# A nanobody against V-type ATP synthase subunit F

## The starting interface

The starting design was a 120-residue nanobody set against subunit F of a V-type ATP synthase from Eubacteriales, possibly just one domain of that protein. All structures and binding effects described here came from computation, not from measurement.

Target sequence: MRYKIAAMGRPDEVFPFLQIGIDTFAPEGGNALSRQVAGLVKEGYALFFVSQDCLAKNPALLSSYDHHPSVTIVPIPGLVSEQSLGLERIQSMVEKALGQNIL

Starting nanobody: QVQLQESGGGLVQPGGSLRLSCAASGSVSSIYATGWYRQAPGKQREQVATIFRAGVTHYADSVKGRFTISRDNAKNTVYLQMNSLKPEDTAVYYCNAGRLEGSVFEPISWGQGTQVTVSS

Backbone model:
């Protein structure tokens, strides 16, 4: 089964994901975020890493996908942006999400 | 590009143990994840256990605490240790390899399967 992965947040929050080749996106504000995610889902994205700040400002996003059969939203830990993430840590986050939520 | 060969299946009594092996050859450096799946007659194939490149493991709820996935990188082989086997574990077990290329995770190879039968 084929899964596309997206990371959404401020540049500093998603840069570690970019470094390992994961597509990154700046979150649109307000109601446009839900529309943005829906558009990405239509493009084949199924696993979304989203910053905790973005989720706090858009609480309906998580609930919109709670019961979705093929789309998963995973919070990026908030303290991650205060410390540099090594390649190993980002790979472990992706692997955990793939195993727990997609596979 | 990647060939997978399963072995270790067989007939075992309830409560017994088996160890499955999945030997990989070919372009093994492309493997990001190796997993065991199973399919019983008339059922959909289901994930059993997966081990990823960085060592993260995942188990289906039905096998947690009974099955252990492990890897020997020197032999390019992934193992599934199955303990406390139940009749419900009867199935063909398949090994699968997947890659992560850019933002896309996808399967690259399946083995041919090995039968596990748990019966009195």
């Amino acid at each position: 089964m084929r899964y596309k992965i997206a990371a959404m947040g401020r540049p500093d929050e998603v840069f570690p994901f970019l470094q390992i080749g994961i597509d990154t996106f700046a979150p649109e504000g307000g109601n446009a975020l839900s529309r943005q995610v829906a558009g990405l889902v239509k493009e084949g994205y199924a696993l979304f890493f989203v910053s905790q700040d973005c989720l706090a400002k858009n609480p309906a996003l998580l609930s919109s996908y709670d019961h979705h059969p093929s789309v998963t939203i995973v919070p990026i830990p908030g303290l991650v942006s205060e410390q540099s993430l090594g390649l190993e840590r980002i790979q472990s986050m992706v692997e955990k999400a793939l195993g727990q939520n997609i596979l | 590009q990647v060939q997978l060969q399963e072995s270790g299946g067989g007939l075992v009594q309830p409560g017994g143990s088996l160890r499955l092996s999945c030997a990989a050859s070919g372009s093994v450096s492309s493997i990001y994840a190796t997993g065991w799946y199973r399919q019983a007659p008339g059922k959909q194939r289901e994930q059993v256990a997966t081990i990823f490149r960085a060592g993260v493991t995942h188990y289906a709820d039905s096998v947690k605490g009974r099955f252990t996935i492990s890897r020997d990188n020197a032999k390019n082989t992934v193992y599934l240790q199955m303990n406390s086997l139940k009749p419900e574990d009867t199935a063909v077990y398949y090994c699968n390899a997947g890659r992560l290329e850019g933002s896309v995770f996808e399967p690259i190879s399946w083995g041919q399967g090995t039968q596990v039968t748990v019966s009195s």

Numbering runs sequentially along each chain and follows no antibody scheme. The binder's CDR3 loop lay along the target's N-terminal strand, making backbone hydrogen bonds to target Tyr3, Ile5 and nearby Gly21. CDR1 and CDR2 covered a target helix bearing Glu95, Leu98 and Gly99, with target Leu103 just beyond it.

Every replacement was made in the binder, starting from the incumbent, the best design up to that point.

## The strand edge and the helix face

Trial 1 combined Thr50Ala, Gly102Lys, Phe105Pro and Glu106Ile. Thr50 had grazed target Leu103, and Gly102 the target stretch from Ile20 to Ile22. Phe105 had bonded to the backbone of target Tyr3 and rested on Leu98 and Leu103, while Glu106 formed a salt bridge with target Arg2. The set seemed, in prediction, strongly unfavorable to binding, and the starting design stayed. No reliable pose emerged. Proline lacks the amide hydrogen used in strand pairing and isoleucine cannot form a salt bridge, so either could have contributed.

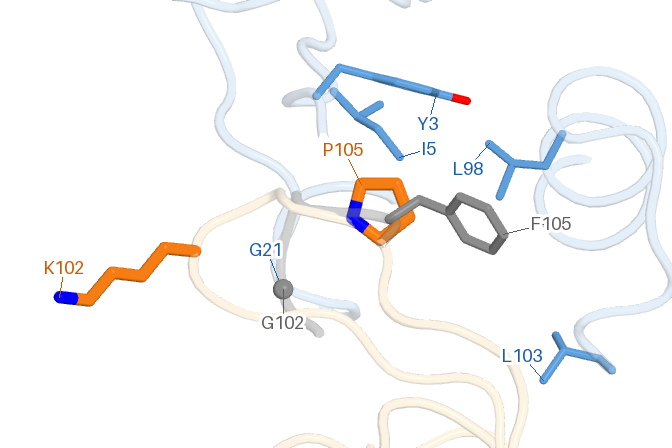
Phe105Pro and Gly102Lys near target Tyr3, Ile5, Gly21 and Leu98, with old side chains gray, new ones orange and target residues blue. Only one of the repeated predictions is pictured each time, with dashes for its possible hydrogen bonds; only those that persist from model to model count as bonds in the text.

Trial 2 made Tyr32Phe, His58Lys, Gly98Phe and Ser103Gly. Tyr32 had hydrogen-bonded to target Glu95 and His58 to the backbone of target Gly99, while Gly98 had no lasting contact. Ser103 had bonded to the target backbone at Ile5, Gly21 and Asp23. As a result of these replacements, much predicted affinity was gained, and the variant became the incumbent.

Phe32 lay against target Ile20 and Glu95, Phe98 reached target Leu103, and Lys58 kept the bond to target Gly99. Gly103 retained the backbone pairing with target Ile5 and Gly21. Binder Thr50, Ala54 and Leu100 also settled against the target. Added nonpolar burial and a closer-fitting CDR3 may explain the gain, though no replacement was tested alone.

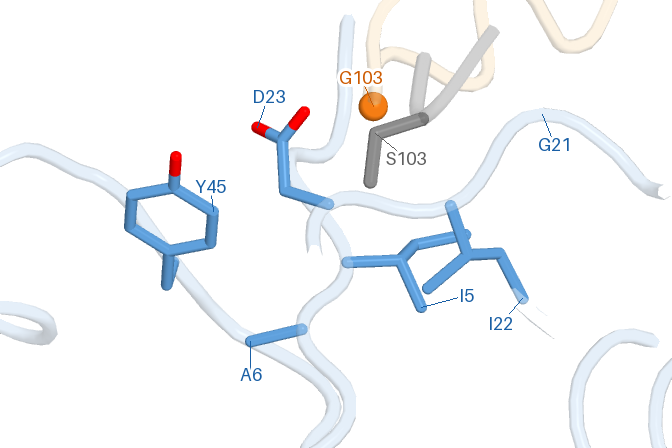
Ser103Gly beside target Ile5, Gly21, Ile22 and Asp23.

Trial 3 introduced Ala54Ser and Phe105Leu. Ala54 had touched target Gln91 and bonded through its backbone to Glu95, and Phe105 had nestled among target Tyr3, Leu98, Ile102 and Leu103. The variant's predicted grip loosened sharply, so it was set aside. Its placement was uncertain. Leucine may have filled the hydrophobic site less well than a ring, but the serine could share the blame.

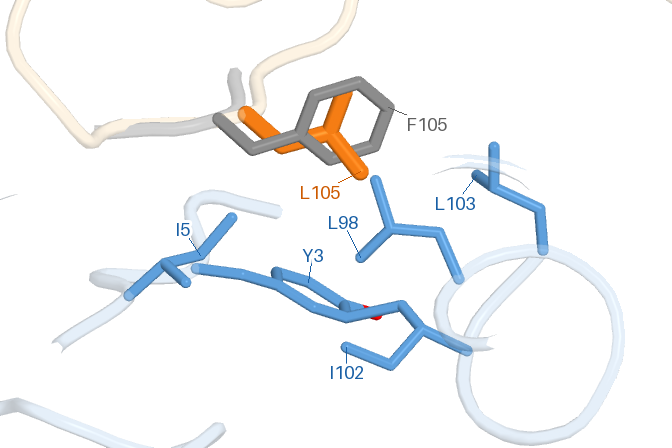
Phe105Leu among target Tyr3, Leu98, Ile102 and Leu103.

Trial 4 paired Val56Thr with Pro107Ile. Val56 had rested on target Ser92, Glu95 and Lys96, and Pro107 had only brushed target Met1. Predicted affinity was higher than the incumbent's, and this variant took its place. Thr56 hydrogen-bonded to target Glu95 through both side chain and backbone, and the backbone of binder Arg53 joined in. Ile107 still hardly met the target. Threonine, shaped like valine but able to donate a hydrogen bond to a carboxylate, was the likelier source of the gain.

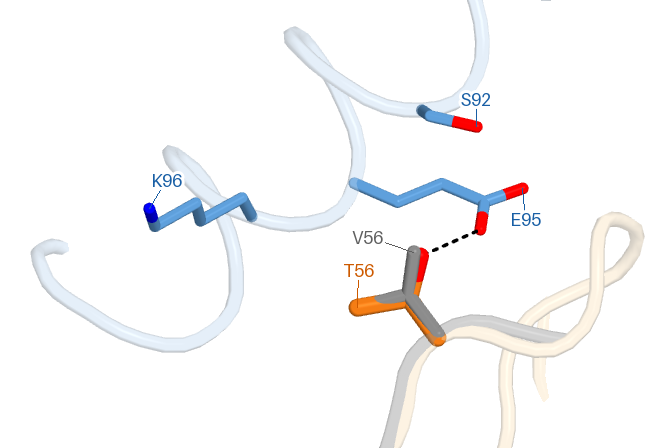
Val56Thr beside target Ser92, Glu95 and Lys96.

Trial 5 tested Thr56Arg and Val104Tyr. Thr56 had held target Glu95, and Val104 had leaned on target Arg2. The pair appeared highly unfavorable to modelled binding and was dropped. Tyr104 reached target Lys4 as well as Arg2, but Arg56 found no steady partner, and binder Phe32, Thr50 and Phe52 each lost hydrophobic packing. Despite its opposite charge, arginine was probably too long to serve the glutamate as threonine had.

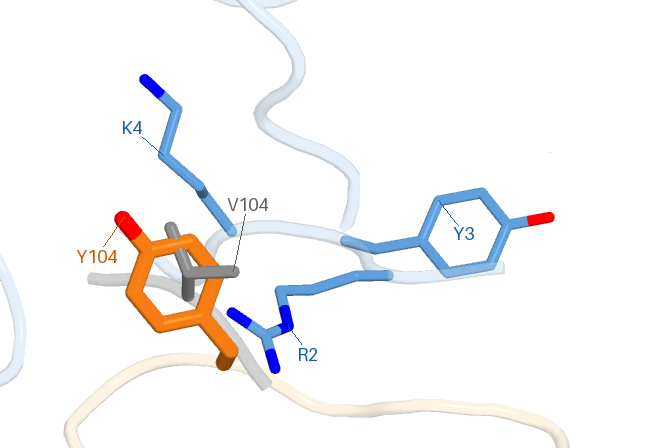
Val104Tyr beside target Arg2, Tyr3 and Lys4.

Trial 6 brought together Arg53Ala, Thr56Val, Leu100Phe and Gly103Ala. Arg53 and Thr56 had bonded to target Glu95, Leu100 had covered target Gly21 and Ile22, and Gly103 had paired with target Ile5 and Gly21. With these changes a great deal of computed affinity was lost, and the incumbent stood. Phe100 and Ala103 added contacts, but positions 53 and 56 no longer bonded to target Glu95, and binder Phe32 left target Ile20 and Leu98. Extra bulk in CDR3 evidently did not compensate, and may have displaced Phe32.

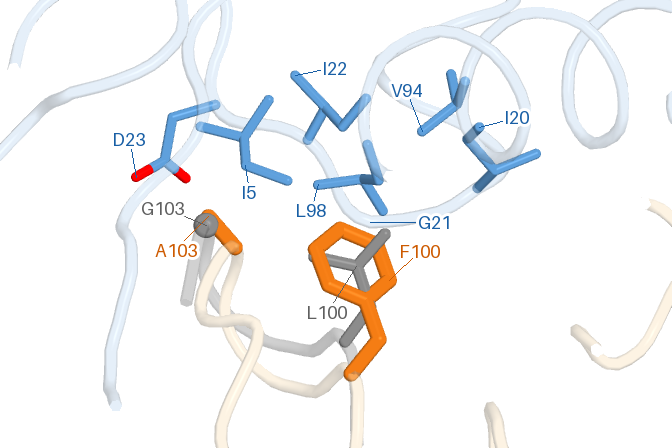
Gly103Ala and Leu100Phe near target Ile5, Ile20, Gly21, Ile22 and Asp23.

## CDR1 and CDR2 beside the helix

Trial 7 made Ala33Gly and Arg53Ile. Ala33 had no steady contact, and Arg53 had reached target Glu95 through its backbone. The predicted grip neither tightened nor loosened appreciably, and the incumbent was kept. Gly33 stayed clear of the target, while Ile53 exchanged the hydrogen bond for packing on target Gln91. The arginine side chain therefore looked dispensable.

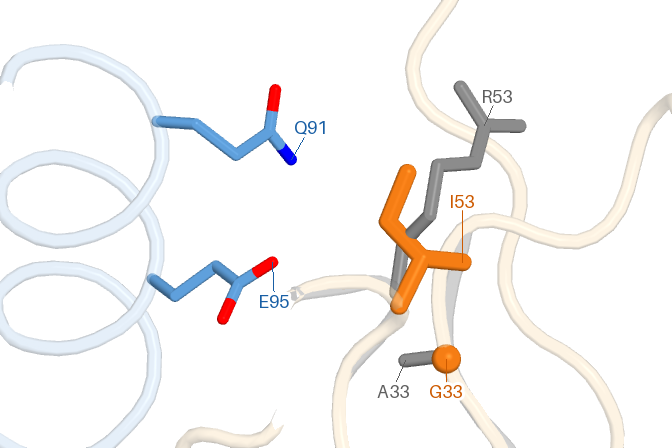
Arg53Ile and Ala33Gly, with target Gln91 and Glu95.

Trial 8 coupled Arg53Ile with Thr34Met, replacing the same arginine at target Glu95 and a threonine with no regular target partner. Computed affinity was similar to the incumbent's, and neither replacement was carried forward. Met34 made no lasting contact, and Ile53 merely skimmed target Gln91 and Glu95. Since the packing on Gln91 faded without evident cost, position 53 probably contributed little either way.

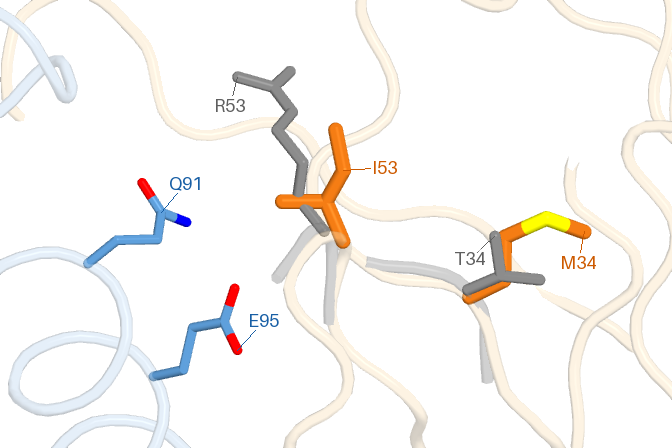
Arg53Ile and Thr34Met, with target Gln91 and Glu95.

## The CDR3 backbone and its surroundings

Trial 9 combined Thr56Tyr, Gly102Ser, Gly103Tyr and Val104Tyr. Thr56 had bonded to target Glu95, both glycines to target Gly21, and Gly103 also to target Ile5; Val104 had touched target Arg2. These replacements seemed very unfavorable to predicted binding and were discarded. The complex had no dependable arrangement. Large rings where small residues had approached the target closely could have crowded both helix and strand.

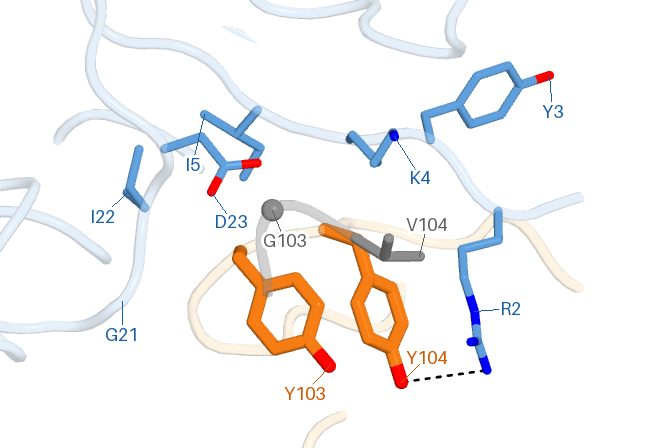
Gly103Tyr and Val104Tyr near target Arg2, Lys4, Ile5, Gly21 and Asp23.

Trial 10 introduced Phe98Leu and Gly103Asp. Phe98 had lain on target Leu103, and Gly103 had paired with target Ile5 and Gly21. Predicted affinity fell steeply as a result, leaving the incumbent in place. The pose shifted: the new leucine touched target Leu98, Ile102 and Leu103, and binder Arg53 formed a salt bridge with target Glu95. Asp103, however, lost the bond to target Gly21 and sat close to target Asp23. Repulsion between the carboxylates plausibly outweighed the new contacts.

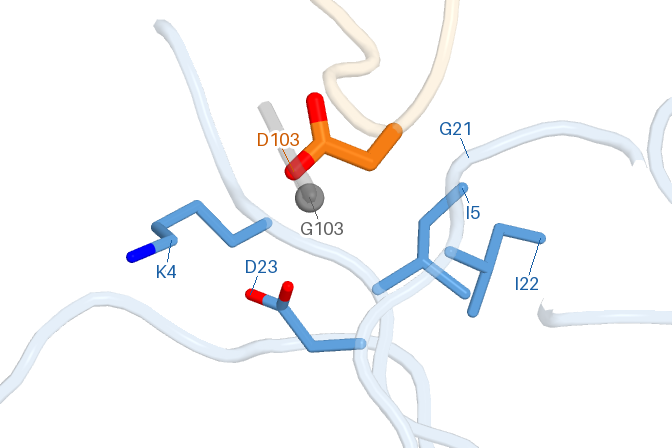
Gly103Asp near target Ile5, Gly21, Ile22 and Asp23.

Trial 11 made Phe32Ile, Leu100Arg, Gly103His and Phe105Val. Phe32 had touched target Ile20, Gln91, Glu95 and Leu98, and Leu100 target Gly21 and Ile22. Gly103 and Phe105 had paired with the target strand, the ring resting on target Tyr3, Leu98 and Ile102. The modelled grip loosened greatly, and the variant was rejected. No convincing pose remained. Shrinking both aromatics, putting a charge on a nonpolar patch and enlarging the glycine were all possible causes.

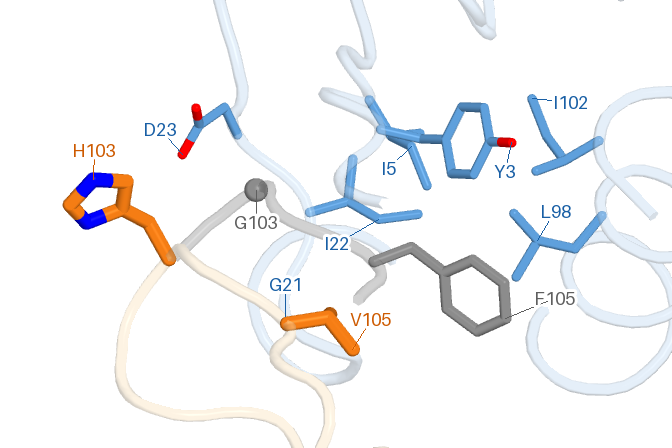
Phe105Val and Gly103His, laid onto the earlier design's pose, near target Tyr3, Ile5, Gly21, Leu98 and Ile102.

## CDR2 on the helix

Trial 12 paired Phe52Asn with Ala54Val. Phe52 had spread across target Glu95, Leu98, Gly99 and Leu103, and the backbone of Ala54 had bonded to target Glu95. Expected affinity was far lower than the incumbent's, which was retained. The variant could not be placed with confidence. A helix glycine leaves a flat surface suited to a ring, which small, polar asparagine would probably cover poorly; branched valine may also have been cramped.

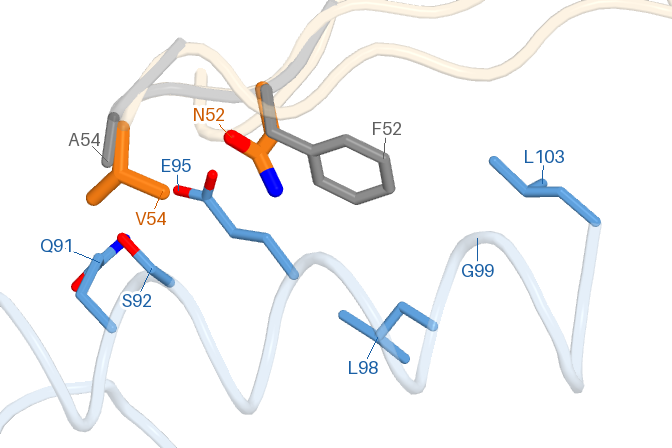
Phe52Asn and Ala54Val, laid onto the earlier design's pose, beside target Glu95, Leu98, Gly99 and Leu103.

Trial 13 tested Phe52Arg, Arg53Ala, Ala54Val and Leu100Ile. The first three original residues had all met target Glu95, with Phe52 extending to target Leu103, and Leu100 had rested on target Gly21 and Ile22. The combination appeared strongly unfavorable to computed binding and went no further. Its pose was unresolved. Sharing both the loss of Phe52 and the valine with trial 12, it could not separate those explanations.

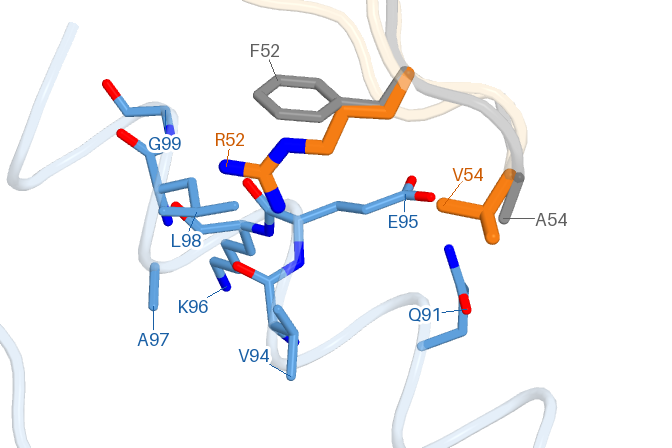
Phe52Arg and Ala54Val, laid onto the earlier design's pose, beside target Gln91, Glu95, Leu98 and Gly99.

## Where the loops meet strand and helix

Trial 14 made Phe32Tyr and Gly103Tyr. Phe32 had spanned target Ile20 and the helix, and Gly103 had lain against target Ile5 and Gly21. Much predicted affinity was lost as a result, and the incumbent held. No trustworthy pose was found. Since the starting design had accommodated Tyr32, the large ring at position 103 was the stronger suspect.

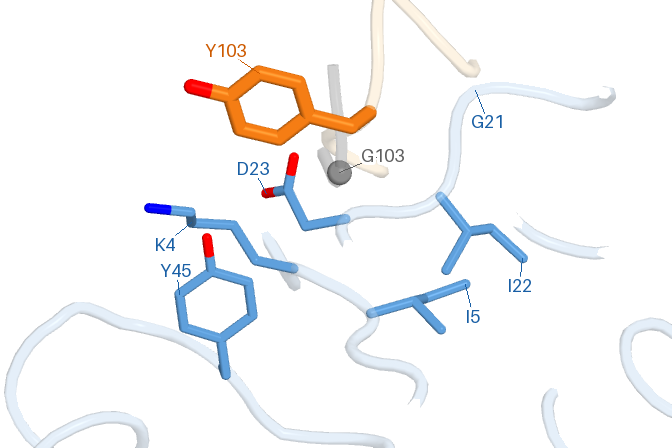
Gly103Tyr near target Lys4, Ile5, Gly21, Asp23 and Tyr45.

Trial 15 introduced Ala54Tyr and Gly103Val, at residues whose backbones had bonded to target Glu95 and to target Ile5 and Gly21, respectively. The variant's predicted hold slackened markedly, and it was not kept. Tyr54 touched target Glu95, but neither it nor binder Arg53 bonded there any longer. Val103 lost its backbone pairing and only grazed the strand. Both side chains probably held the main chain too far from its partners.

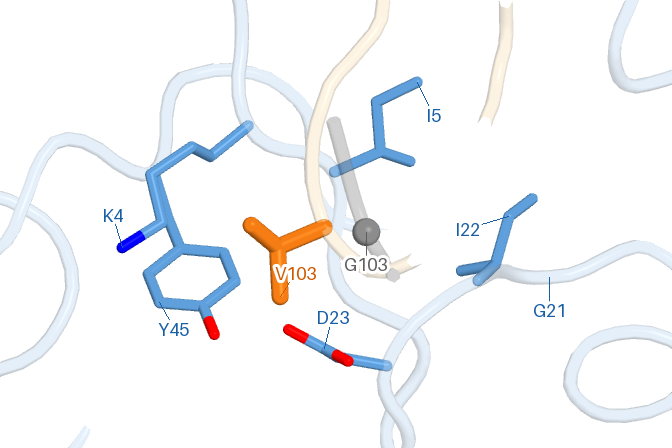
Gly103Val near target Lys4, Ile5, Gly21 and Asp23.

Trial 16 combined Arg53Ser with the reversions Thr56Val, Lys58His and Gly103Ser. Arg53 and Thr56 had bonded to target Glu95, Lys58 to the backbone of target Gly99 and Leu103, and Gly103 to target Ile5 and Gly21. Modelled affinity came out much lower than the incumbent's, so nothing was adopted.

Ser53 bonded to target Gln91 and Glu95, and Ser103 regained its original bonds. Yet Val56 made no hydrogen bond, His58 missed target Leu103, and binder Phe32 lost target Ile20 and Leu98. As in trial 6, even a small side chain at 103 may have disturbed nearby packing, although both trials also removed Thr56.

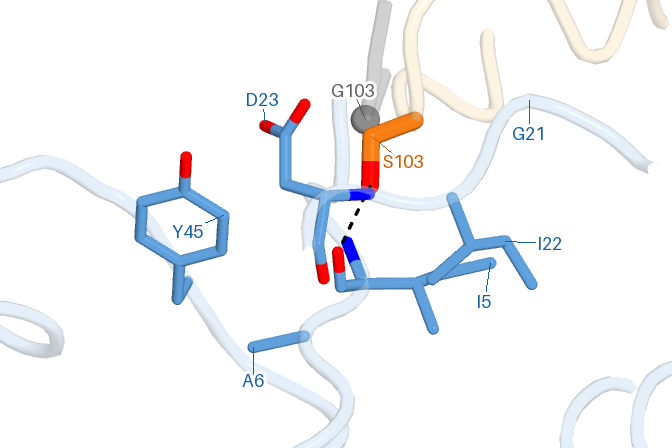
Gly103Ser beside target Ile5, Gly21, Ile22 and Asp23.

Trial 17 made Phe52His, Arg53Tyr, Gly55Asn and Glu106Tyr. Phe52 had covered the target helix, Arg53 had bonded to target Glu95, Gly55 had brushed it, and Glu106 had paired with target Arg2. The set seemed deeply unfavorable to predicted binding, and the incumbent remained. No clear pose resulted. A smaller, more polar ring at 52 and removal of the salt-bridging glutamate were both plausible causes.

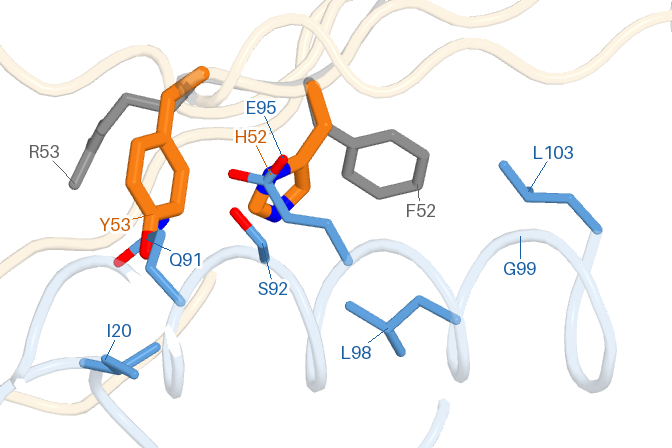
Phe52His and Arg53Tyr, laid onto the earlier design's pose, beside target Gln91, Glu95, Leu98 and Gly99.

Trial 18 tested Gly102His and Gly103Asp. Both glycines had bonded to the backbone of target Gly21, and Gly103 also to target Ile5. The change cost a large amount of computed affinity and was abandoned. The binder had no well-defined position. With only these residues altered, the result implicated the glycine pair, probably through crowding, lost flexibility or repulsion from target Asp23.

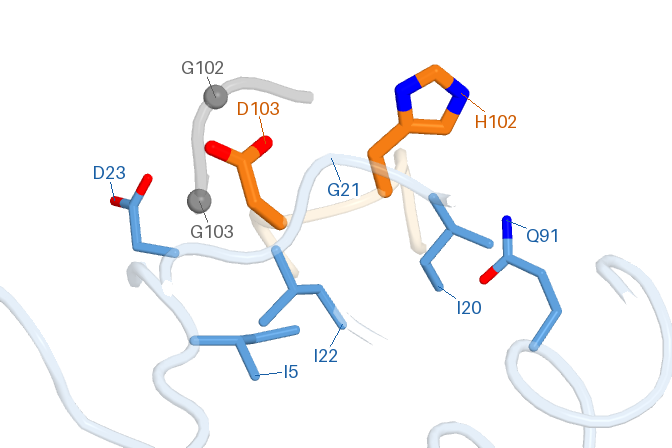
Gly103Asp and Gly102His near target Ile5, Ile20, Gly21 and Asp23.

Trial 19 combined Phe52Arg, Gly55Ser, Thr56Pro and Phe105Leu. Phe52 had lain across the target helix, Gly55 had skimmed target Glu95, Thr56 had bonded to it, and Phe105 had rested on target Tyr3, Leu98 and Ile102. The predicted grip loosened severely, and the incumbent stayed.

Arg52 scarcely reached the helix, Ser55 and Pro56 had no steady contact, and binder Arg53 and Ala54 lost their bonds to target Glu95. Leu105 kept the strand pairing but left target Leu98 and Ile102. New contacts from binder Thr57 and Phe32 apparently could not offset these losses.

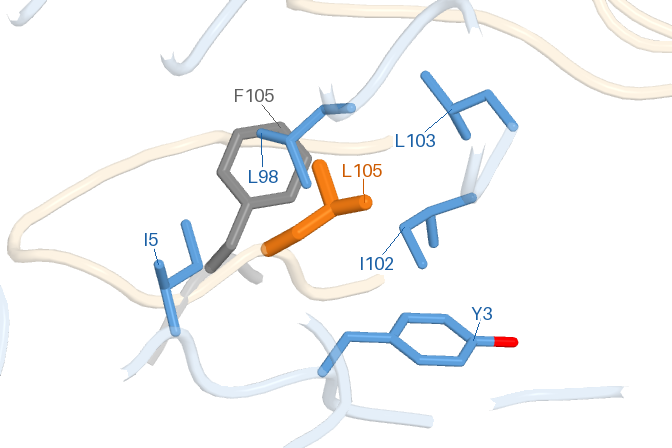
Phe105Leu with target Tyr3, Ile5, Leu98, Ile102 and Leu103.

## The interface as a whole

The best design overall came from trial 4 and carried Tyr32Phe, Val56Thr, His58Lys, Gly98Phe, Ser103Gly and Pro107Ile. It was predicted to bind far better than the starting design, with a confidently modelled interface.

Final nanobody: QVQLQESGGGLVQPGGSLRLSCAASGSVSSIFATGWYRQAPGKQREQVATIFRAGTTKYADSVKGRFTISRDNAKNTVYLQMNSLKPEDTAVYYCNAFRLEGGVFEIISWGQGTQVTVSS

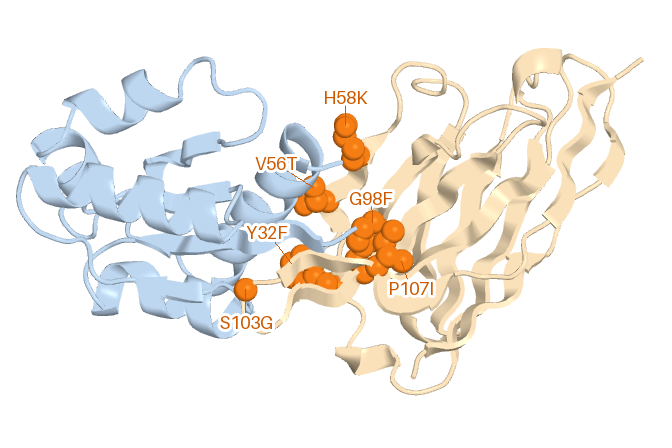
The whole final complex, with the target pale blue, the binder pale orange and side chains that differ from the start as orange spheres.

Because replacements always came in groups, the preferences at single positions remained inferences. Along the target strand, the predictions favored close backbone pairing, with glycines at binder positions 102 and 103, phenylalanine at 105 and a glutamate at 106 facing target Arg2. On the nonpolar surface formed by target Ile20, Leu98, Gly99 and Leu103, they favored phenylalanines at binder 32, 52 and 98, with binder Leu100 covering target Ile22. Around target Glu95 they favored a compact CDR2, with alanine at 54 and a short hydrogen-bond donor, threonine, at 56. Binder Lys58 reached the target backbone at the helix end, while binder positions 33, 34 and 53 tolerated some change.

The predictions disfavored variants that added a side chain at binder 103, including an acid beside target Asp23, or placed bulk at 54 or 56. They also disfavored those that replaced Phe52 or Phe105 or put proline where the binder's backbone made hydrogen bonds. New contacts generally did not make up for disturbing the strand pairing or the bonds to target Glu95.